Side-chain substitutions in a minibinder against a Campylobacter ABM domain-containing protein

The target is an ABM domain-containing protein from an unclassified Campylobacter.

Target sequence, possibly one domain of the protein: MNEQISIVVITKPVNSDIKVVKEVIEKAVNSAFNEAGTLMYEWSINGDELHVIERYKDKEAVLAHIKNLASLVEELPKLGVTSKFYIYGEVGDEVKKLLEPRGAVFMSKIGGFIK

Starting 94-residue minibinder: SESSDDKRIDLLALLFDLIFKYQRRLATAVRAAEENGGSEEAIRALRYVTDYARDKLREAYREFEEVLNDPDVSDEAFEAAAADFRRAASEASN

Co-folded model of the target and the binder:
Amino acid sequence: MNEQISIVVITKPVNSDIKVVKEVIEKAVNSAFNEAGTLMYEWSINGDELHVIERYKDKEAVLAHIKNLASLVEELPKLGVTSKFYIYGEVGDEVKKLLEPRGAVFMSKIGGFIK
Amino acid sequence: SESSDDKRIDLLALLFDLIFKYQRRLATAVRAAEENGGSEEAIRALRYVTDYARDKLREAYREFEEVLNDPDVSDEAFEAAAADFRRAASEASN
């Protein structure tokens, strides 16, 4: 059974100075790189549409990442306003309790695989 | 009836609500500064929001880190830190 979780977050940057946004992203990427259960953490931008695509080993890894993000509390406000929040996989009740009231959309798998 | 782990999740949620609130306030301040061509008043407002947000988030995170990252903290210490954190979050919401 595949336990991996994917997350897509779509954000509109608050700061027109892309250098500020990139500095925050560097800190977030360095932090996530040290998380044992975070398998993919990639940021991309097209105009004012900023995406991060994330993959996690399991639901415990997702919660660990969320707790680790708290250490970036001073930096995160500089990124922008989150527009959309998509969760793929079984994240468990703890993560759902955190994210569902905050607008996360939990997608049901209808086909496909992860090798 | 809630376990300590459930209460920790609630505090984590409050911290992220605070982060998202200041994201929106900062976004508003940046837009105002850009629309006013960097006027002295707009820059002062942006600096105020930025400094205020930084100070309040640091304070809240310090209390949260003591509670969240220490599974061995006593119930008394946890409840005291949680009360302080909730008070700080309430003040930051104004």

All structures and changes in binding described here are computed, and none has been checked by experiment.

Step 1 combines A13L, Q23A and Y61R in the binder, a set predicted to be strongly unfavorable for binding. In the starting design, the backbone of A13 hydrogen-bonds to target R102, Q23 hydrogen-bonds to the backbone of target L76 and G80, and Y61 rests on target A70, S71 and V73. The variant cannot be placed reliably on the target, so its contacts are unknown, and no single substitution can be blamed. The starting design remains the incumbent, the best design so far.

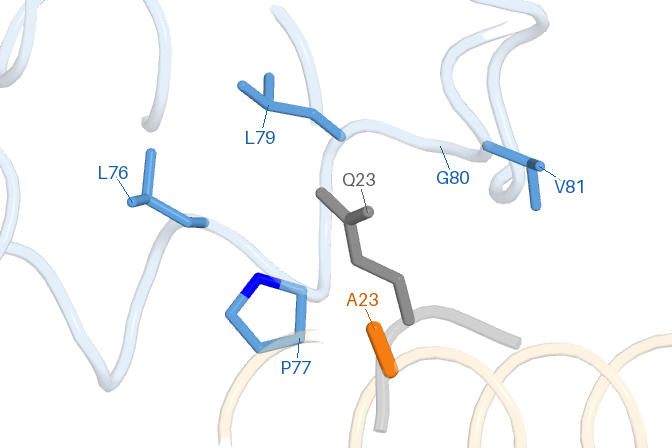
Q23A is overlaid on the earlier pose near target L76, P77, L79, G80 and V81, with the old side chain gray, the new one orange and target residues blue. Dashes in these pictures mark polar contacts in a single prediction; the discussion ignores those that don't recur across predictions.

Step 2 pairs F16Y with F20Q, and the computed result is far worse than the incumbent. Binder F16 lies against target I66, L69 and A70, while F20 only grazes target T82. Both replacements make helix 1 more polar, but no dependable complex emerges to show which matters. Neither is kept.

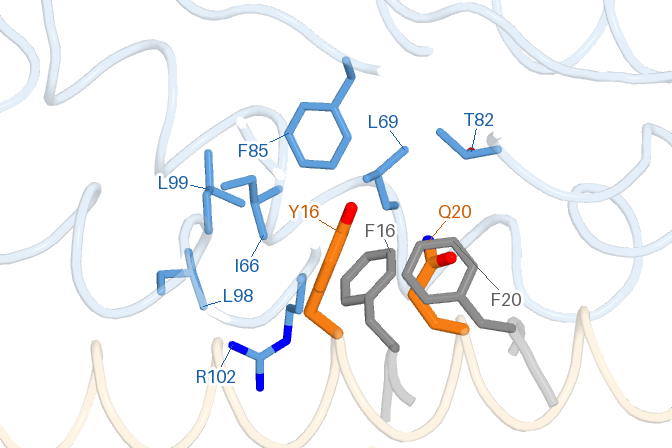
F16Y and F20Q are shown with target I66, L69, T82, F85, L98 and R102.

The L12E and Q23A variant of step 3 probably binds much less strongly, according to the prediction, and is discarded. Binder L12 sits against target I66 and L98, nonpolar neighbors that would offer a glutamate little compensation for lost water. Alanine also cannot make the side-chain hydrogen bonds of Q23. The variant has no well-defined bound position, and the two effects cannot be separated here.

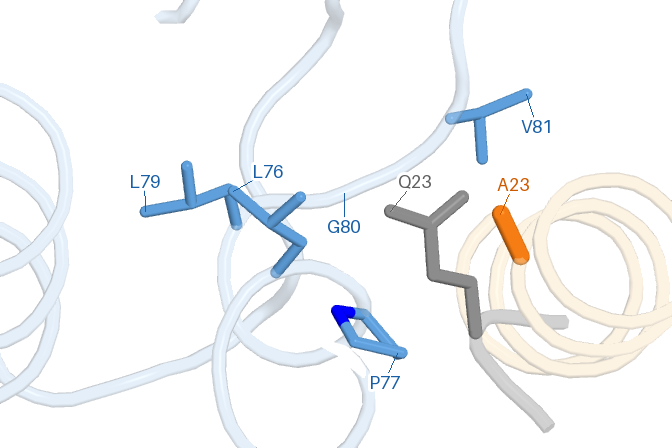
Q23A is shown beside target L76, P77, L79, G80 and V81.

In the model for step 4, I19V and A27M appear to leave the binder far worse at binding the target. Binder I19 contacts target V73, L76 and P77, and A27 meets V14 in a target loop. One side chain shrinks as the other grows, but without a credible bound structure the contacts do not explain the loss. The incumbent stands.

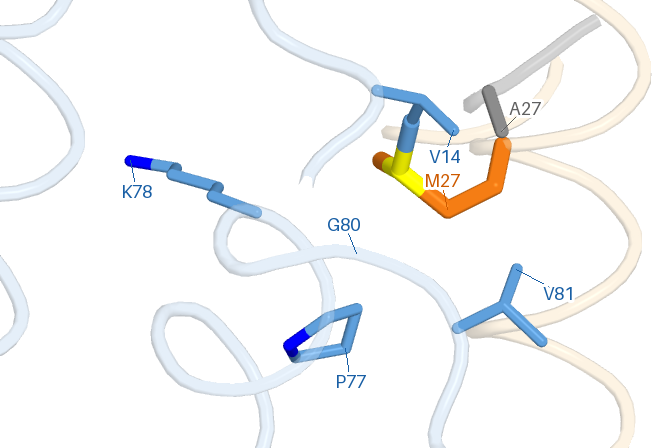
A27M is shown with target V14, P77, K78, G80 and V81.

Step 5 introduces D6Q, F16Y and A92Q, with a strongly unfavorable predicted effect. Of the original binder residues, only F16 is well seated in the interface: D6 just reaches target K97, and A92 on helix 3 has no consistent partner on the target. The variant's placement is uncertain, and it is dropped. It shares F16Y with step 2, but neither step tests that substitution alone.

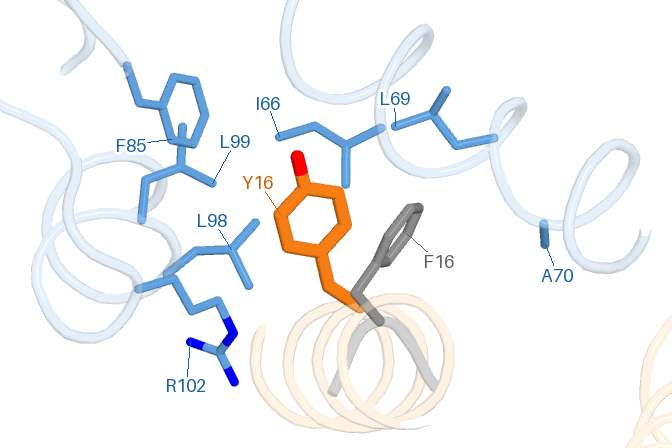
F16Y is shown among target I66, L69, A70, F85, L98 and R102.

Step 6 sets L15K, L26A and R58Y against the incumbent, and modelled binding is far worse. Binder L15 lies just within reach of target A70 and V73, L26 leans on target K78, and R58 forms a salt bridge with target E74. The substitutions put a charge near a nonpolar surface, shorten a packing side chain and remove an ion pair. Any of these could contribute, and no trustworthy complex is available to distinguish them. None is retained.

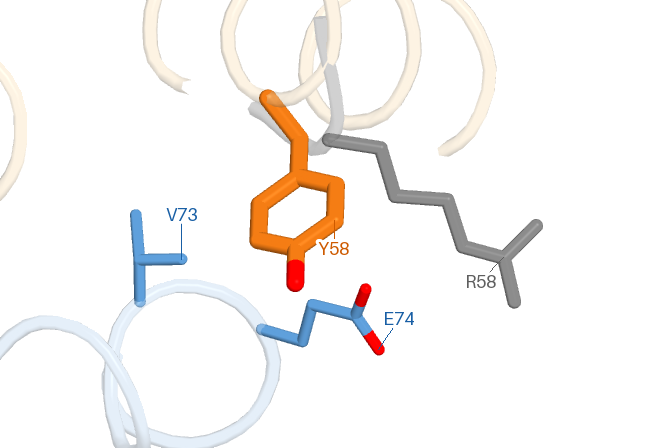
R58Y is shown next to target V73 and E74.

The I19V and A81L variant of step 7 is predicted to bind much more strongly. The smaller V19 keeps the contacts of I19 with target V73 and P77 but gives up target L76. Binder position 81, on helix 3, makes no persistent target contact as either alanine or leucine. Elsewhere, binder L12 loses target I66, and binder D6 comes close to the like charge of target E94.

These contacts do not account for so large a gain. L81 might improve the packing of the binder's own helices, or valine might fit the target more comfortably, but neither is tested alone. Both substitutions enter the new incumbent.

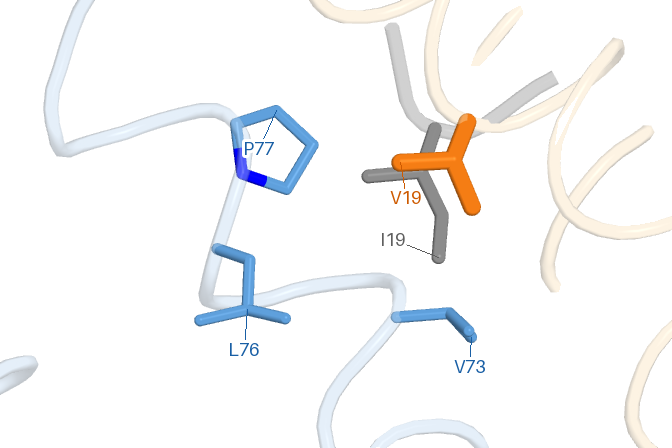
I19V is shown against target V73, L76 and P77.

As modelled in step 8, F16Y alone appears to leave the binder better at binding the target. In the incumbent, F16 packs only against target I66. Y16 contacts target I66, A70, V73 and R102 and hydrogen-bonds to the backbone of I66 and A70. Tyrosine plausibly suits this site because its ring preserves nonpolar packing while its hydroxyl can engage the main chain of the target helix.

The surrounding interface also shifts. Binder L57 gains target E74 and P77, L26 exchanges target K78 for V14, and Y22 and A27 lose target P77 and V14, respectively. F16Y is carried forward. Its poor showing in steps 2 and 5 presumably reflects the accompanying substitutions or the earlier background.

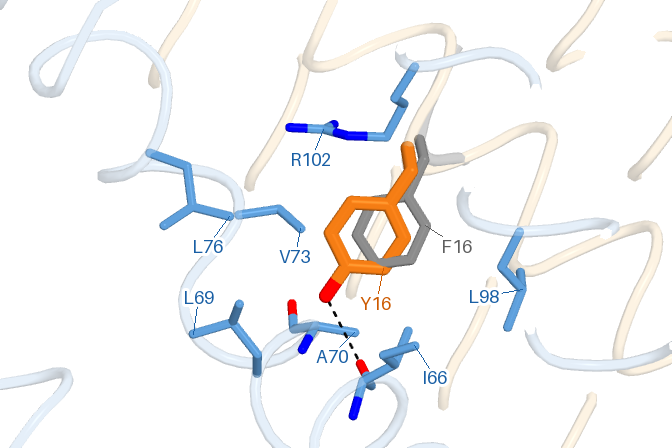
F16Y is shown with target I66, L69, A70, V73 and R102.

Step 9 tests A27M, which has essentially no predicted effect on binding. Binder A27 now touches target V81, and the longer methionine reaches target K12 and V14 as well. The added contact may be offset by the cost of ordering a flexible side chain. The incumbent keeps alanine.

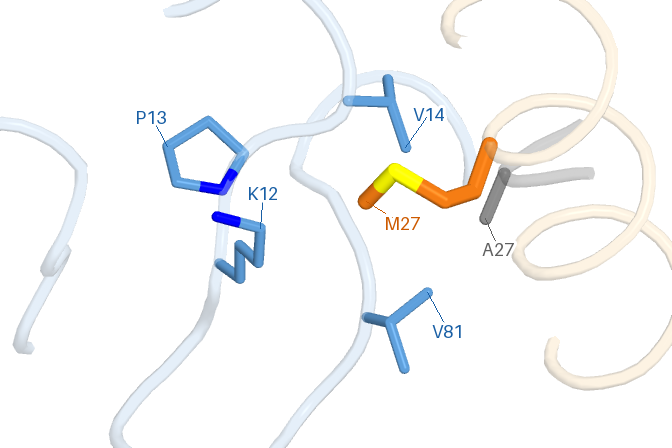
A27M is shown near target K12, P13, V14 and V81.

Step 10 compares L12E alone with the incumbent, and the computed outcome is far worse. Binder L12 packs against target K67 and L98, whereas the glutamate variant finds no reliable position on the target. A nearby lysine might seem to invite an acidic partner, but the result suggests that nonpolar contact with L98 and the hydrocarbon portion of K67 matters more. Leucine stays.

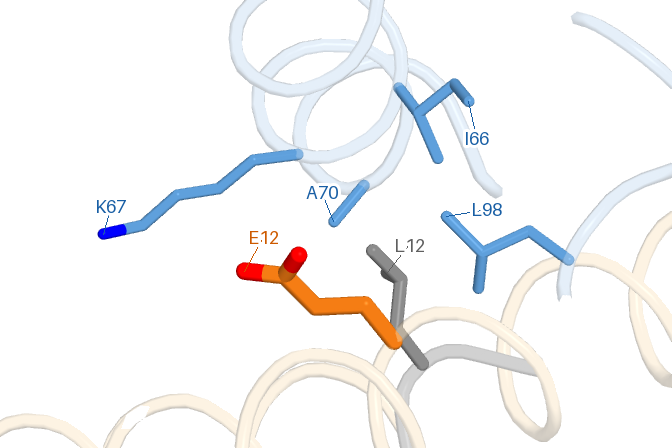
L12E is shown with target I66, K67, A70 and L98.

The Q23A, R54T and Y61R variant of step 11 is expected to bind more strongly. A23 gives up the glutamine's hydrogen bonds to the backbone of target L76 and G80 but still touches target P77. T54 packs against target E74, as R54 does in the incumbent. R61 keeps the tyrosine's contacts with target S71 and V73, loses A70, and adds both packing and a salt bridge with E74. Binder V19 gains target L76, while Y16 loses its packing against target A70 and R102.

The new ion pair is a plausible source of the gain, since arginine can lay its aliphatic stem along the helix and present its charge to E74. Credit nevertheless belongs to the group, and all three substitutions are adopted. Q23A and Y61R also occur in step 1, so their outcome evidently depends on the rest of the sequence.

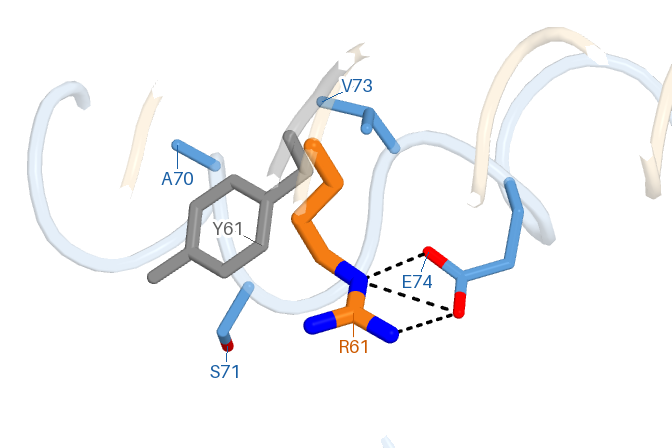
Y61R is shown beside target A70, S71, V73 and E74.

In the model for step 12, I9L and D10E appear to leave the binder no better or worse at binding. L9 meets target E94 and L98 just as I9 does. E10 loses the salt bridge that D10 makes with target K97, and binder Y16 regains target R102. This suggests that position 9 accepts either aliphatic isomer and that the ion pair contributes little, although opposing effects could cancel. The incumbent is unchanged.

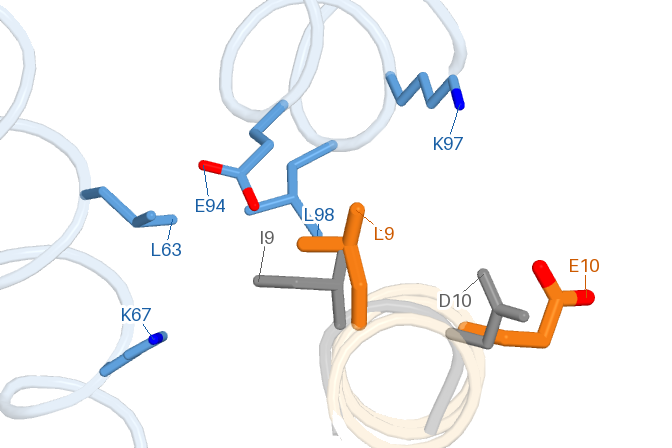
I9L and D10E are shown with target L63, K67, E94, K97 and L98.

Step 13 makes T54H, which is predicted to be about neutral. Histidine preserves the threonine's contact with target E74 and adds a hydrogen bond to target E75, but binder R58 loses its salt bridge with E74. One polar interaction seems to be traded for another, and T54 is retained.

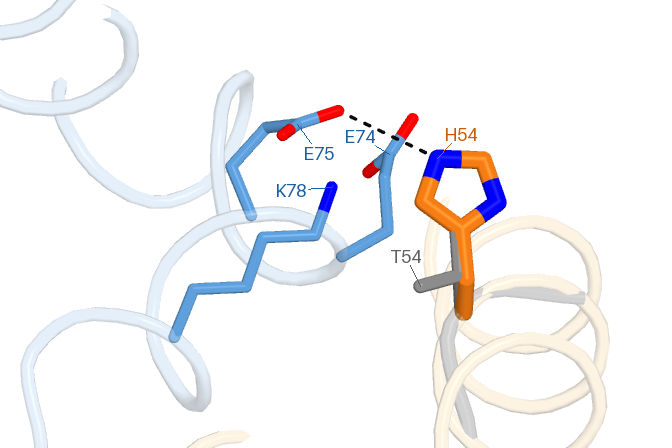
T54H is shown near target E74, E75 and K78.

Step 14 introduces A13M, and computed binding is roughly equivalent to that of the incumbent. A13 scarcely reaches target L98, whereas M13 packs against both L98 and target R102. Binder F20 also gains target V81. Against this, binder D10 loses its salt bridge with target K97, and binder L12 and Y16 lose packing against target L98 and I66, respectively. The larger side chain may simply redistribute contact, and it is not kept.

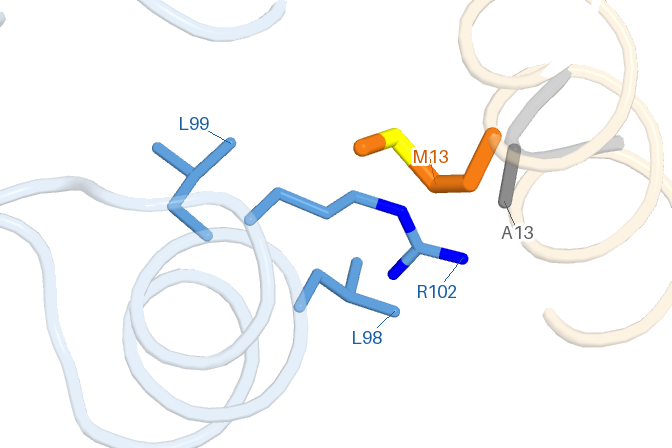
A13M is shown with target L98, L99 and R102.

The V19L variant of step 15 probably binds less strongly, going by the prediction. L19 touches the same target residues as valine: V73, L76 and P77. Around it, binder I9, Y16 and A23 lose packing against target L98, V73 and P77, respectively. In return, Y16 gains target A70, A27 gains target V81, and binder E34 forms a salt bridge with target K12. A reasonable inference is that the longer leucine shifts helix 1 at the center of the interface, at a cost the new contacts do not repay. Valine remains.

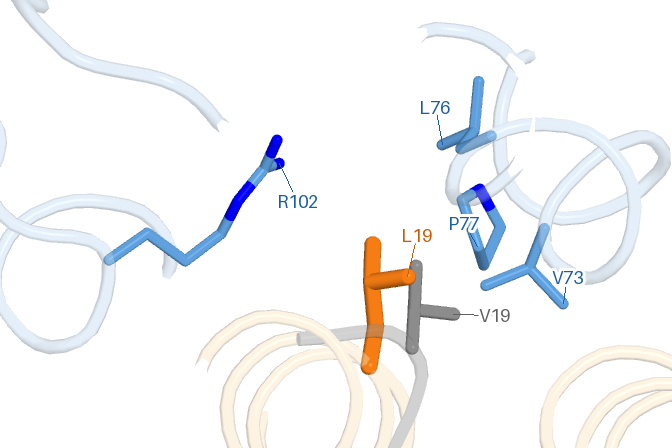
V19L is shown with target V73, L76, P77 and R102.

As modelled in step 16, I9P, Y22H and R58S appear to leave the binder worse at binding the target. P9 keeps only a trace of the isoleucine's contact with target E94 and L98, and proline can also distort a helix. H22, like Y22, merely brushes target P77. S58 still touches target E74 but lacks the arginine's salt bridge. Binder D6 no longer sits close to target E94, which should ease repulsion. The changes at positions 9 and 58 are the likelier causes, though neither is isolated, and the set is discarded.

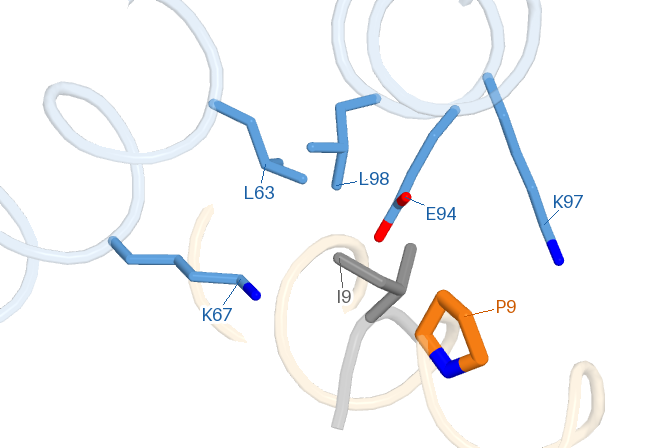
I9P is shown near target L63, K67, E94, K97 and L98.

Step 17 tests L15Q, and its predicted effect is strongly unfavorable. Binder L15 rests on target V73 in the incumbent, and the variant yields no convincing bound arrangement. Glutamine is similar to leucine in size, so the likely problem is a polar amide where a nonpolar surface is needed, either against V73 or within the binder itself. L15 is kept.

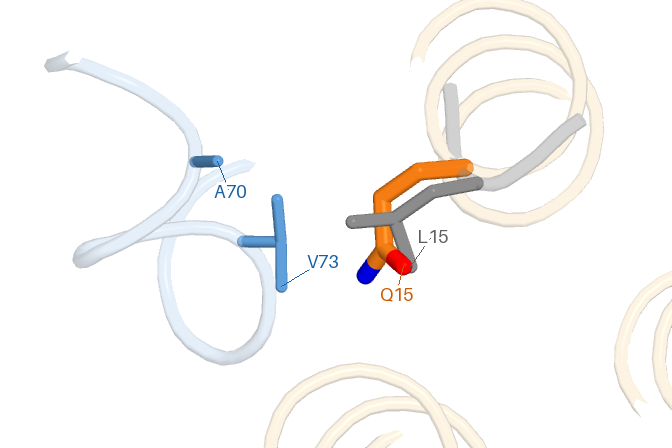
L15Q is overlaid on the earlier pose beside target A70 and V73.

Step 18 pairs L12E with A13L, and modelled binding is far worse than that of the incumbent. Before substitution, L12 contacts target K67 and L98, and A13 lies at the edge of L98. The variant's contacts cannot be assigned with confidence. L12E alone produces a large predicted loss in step 10 and may be sufficient here, with the adjacent leucine failing to rescue it. Neither substitution is adopted.

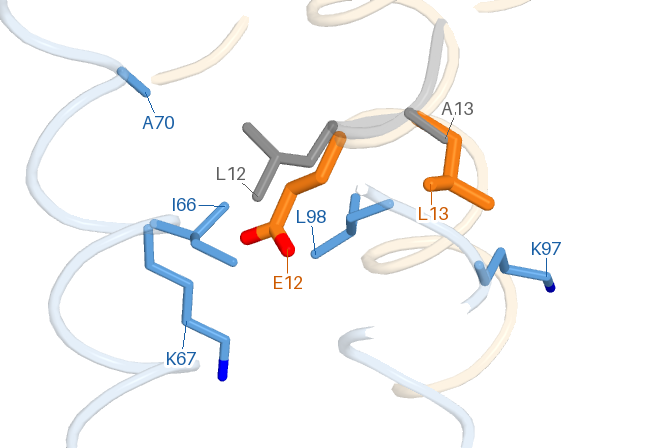
L12E and A13L are overlaid on the earlier pose with target I66, K67, A70, K97 and L98.

The best design overall is the incumbent from step 11, which carries F16Y, I19V, Q23A, R54T, Y61R and A81L. It is predicted to bind far better than the starting design, and its interface is modelled with confidence.

Final sequence: SESSDDKRIDLLALLYDLVFKYARRLATAVRAAEENGGSEEAIRALRYVTDYATDKLREARREFEEVLNDPDVSDEAFEALAADFRRAASEASN

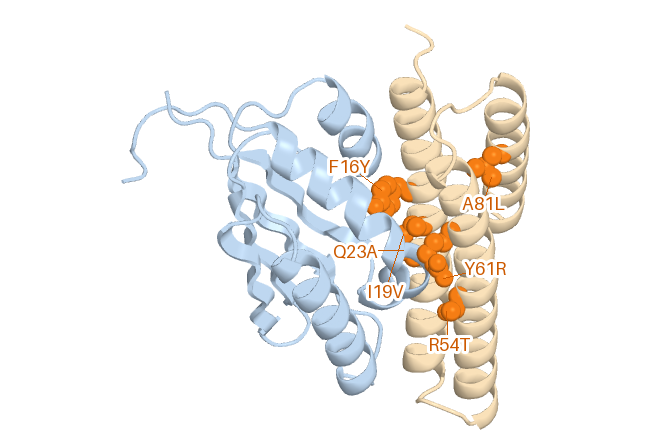
The whole final complex is shown with the target pale blue, the binder pale orange and the side chains that differ from the start as orange spheres.

The predictions favor a binder that covers the target's nonpolar surface at I66, V73, L76, P77 and L98 with a closely fitted face of helix 1. Leucines at binder positions 12 and 15 appear central, since a single charged or polar replacement at either brings a large predicted loss. Position 16 favors tyrosine, which combines aromatic packing with hydrogen bonds to the target backbone. Position 19 favors compact valine over leucine, and position 9 accepts isoleucine or leucine. Binder L26 and V30 extend this face to target V14.

On helix 2, the favored design packs L57 against target V73, E74 and P77 and pairs R58 and R61 with target E74. Support for these arginines, as for A23, T54 and the off-interface L81, comes only from combined substitutions. Larger side chains at binder positions 13, 27 and 54 add contacts without predicted benefit. The models argue against glutamate at 12, glutamine at 15 and extra length at 19, and, less certainly, against proline at 9 or removal of the positive charge at 58.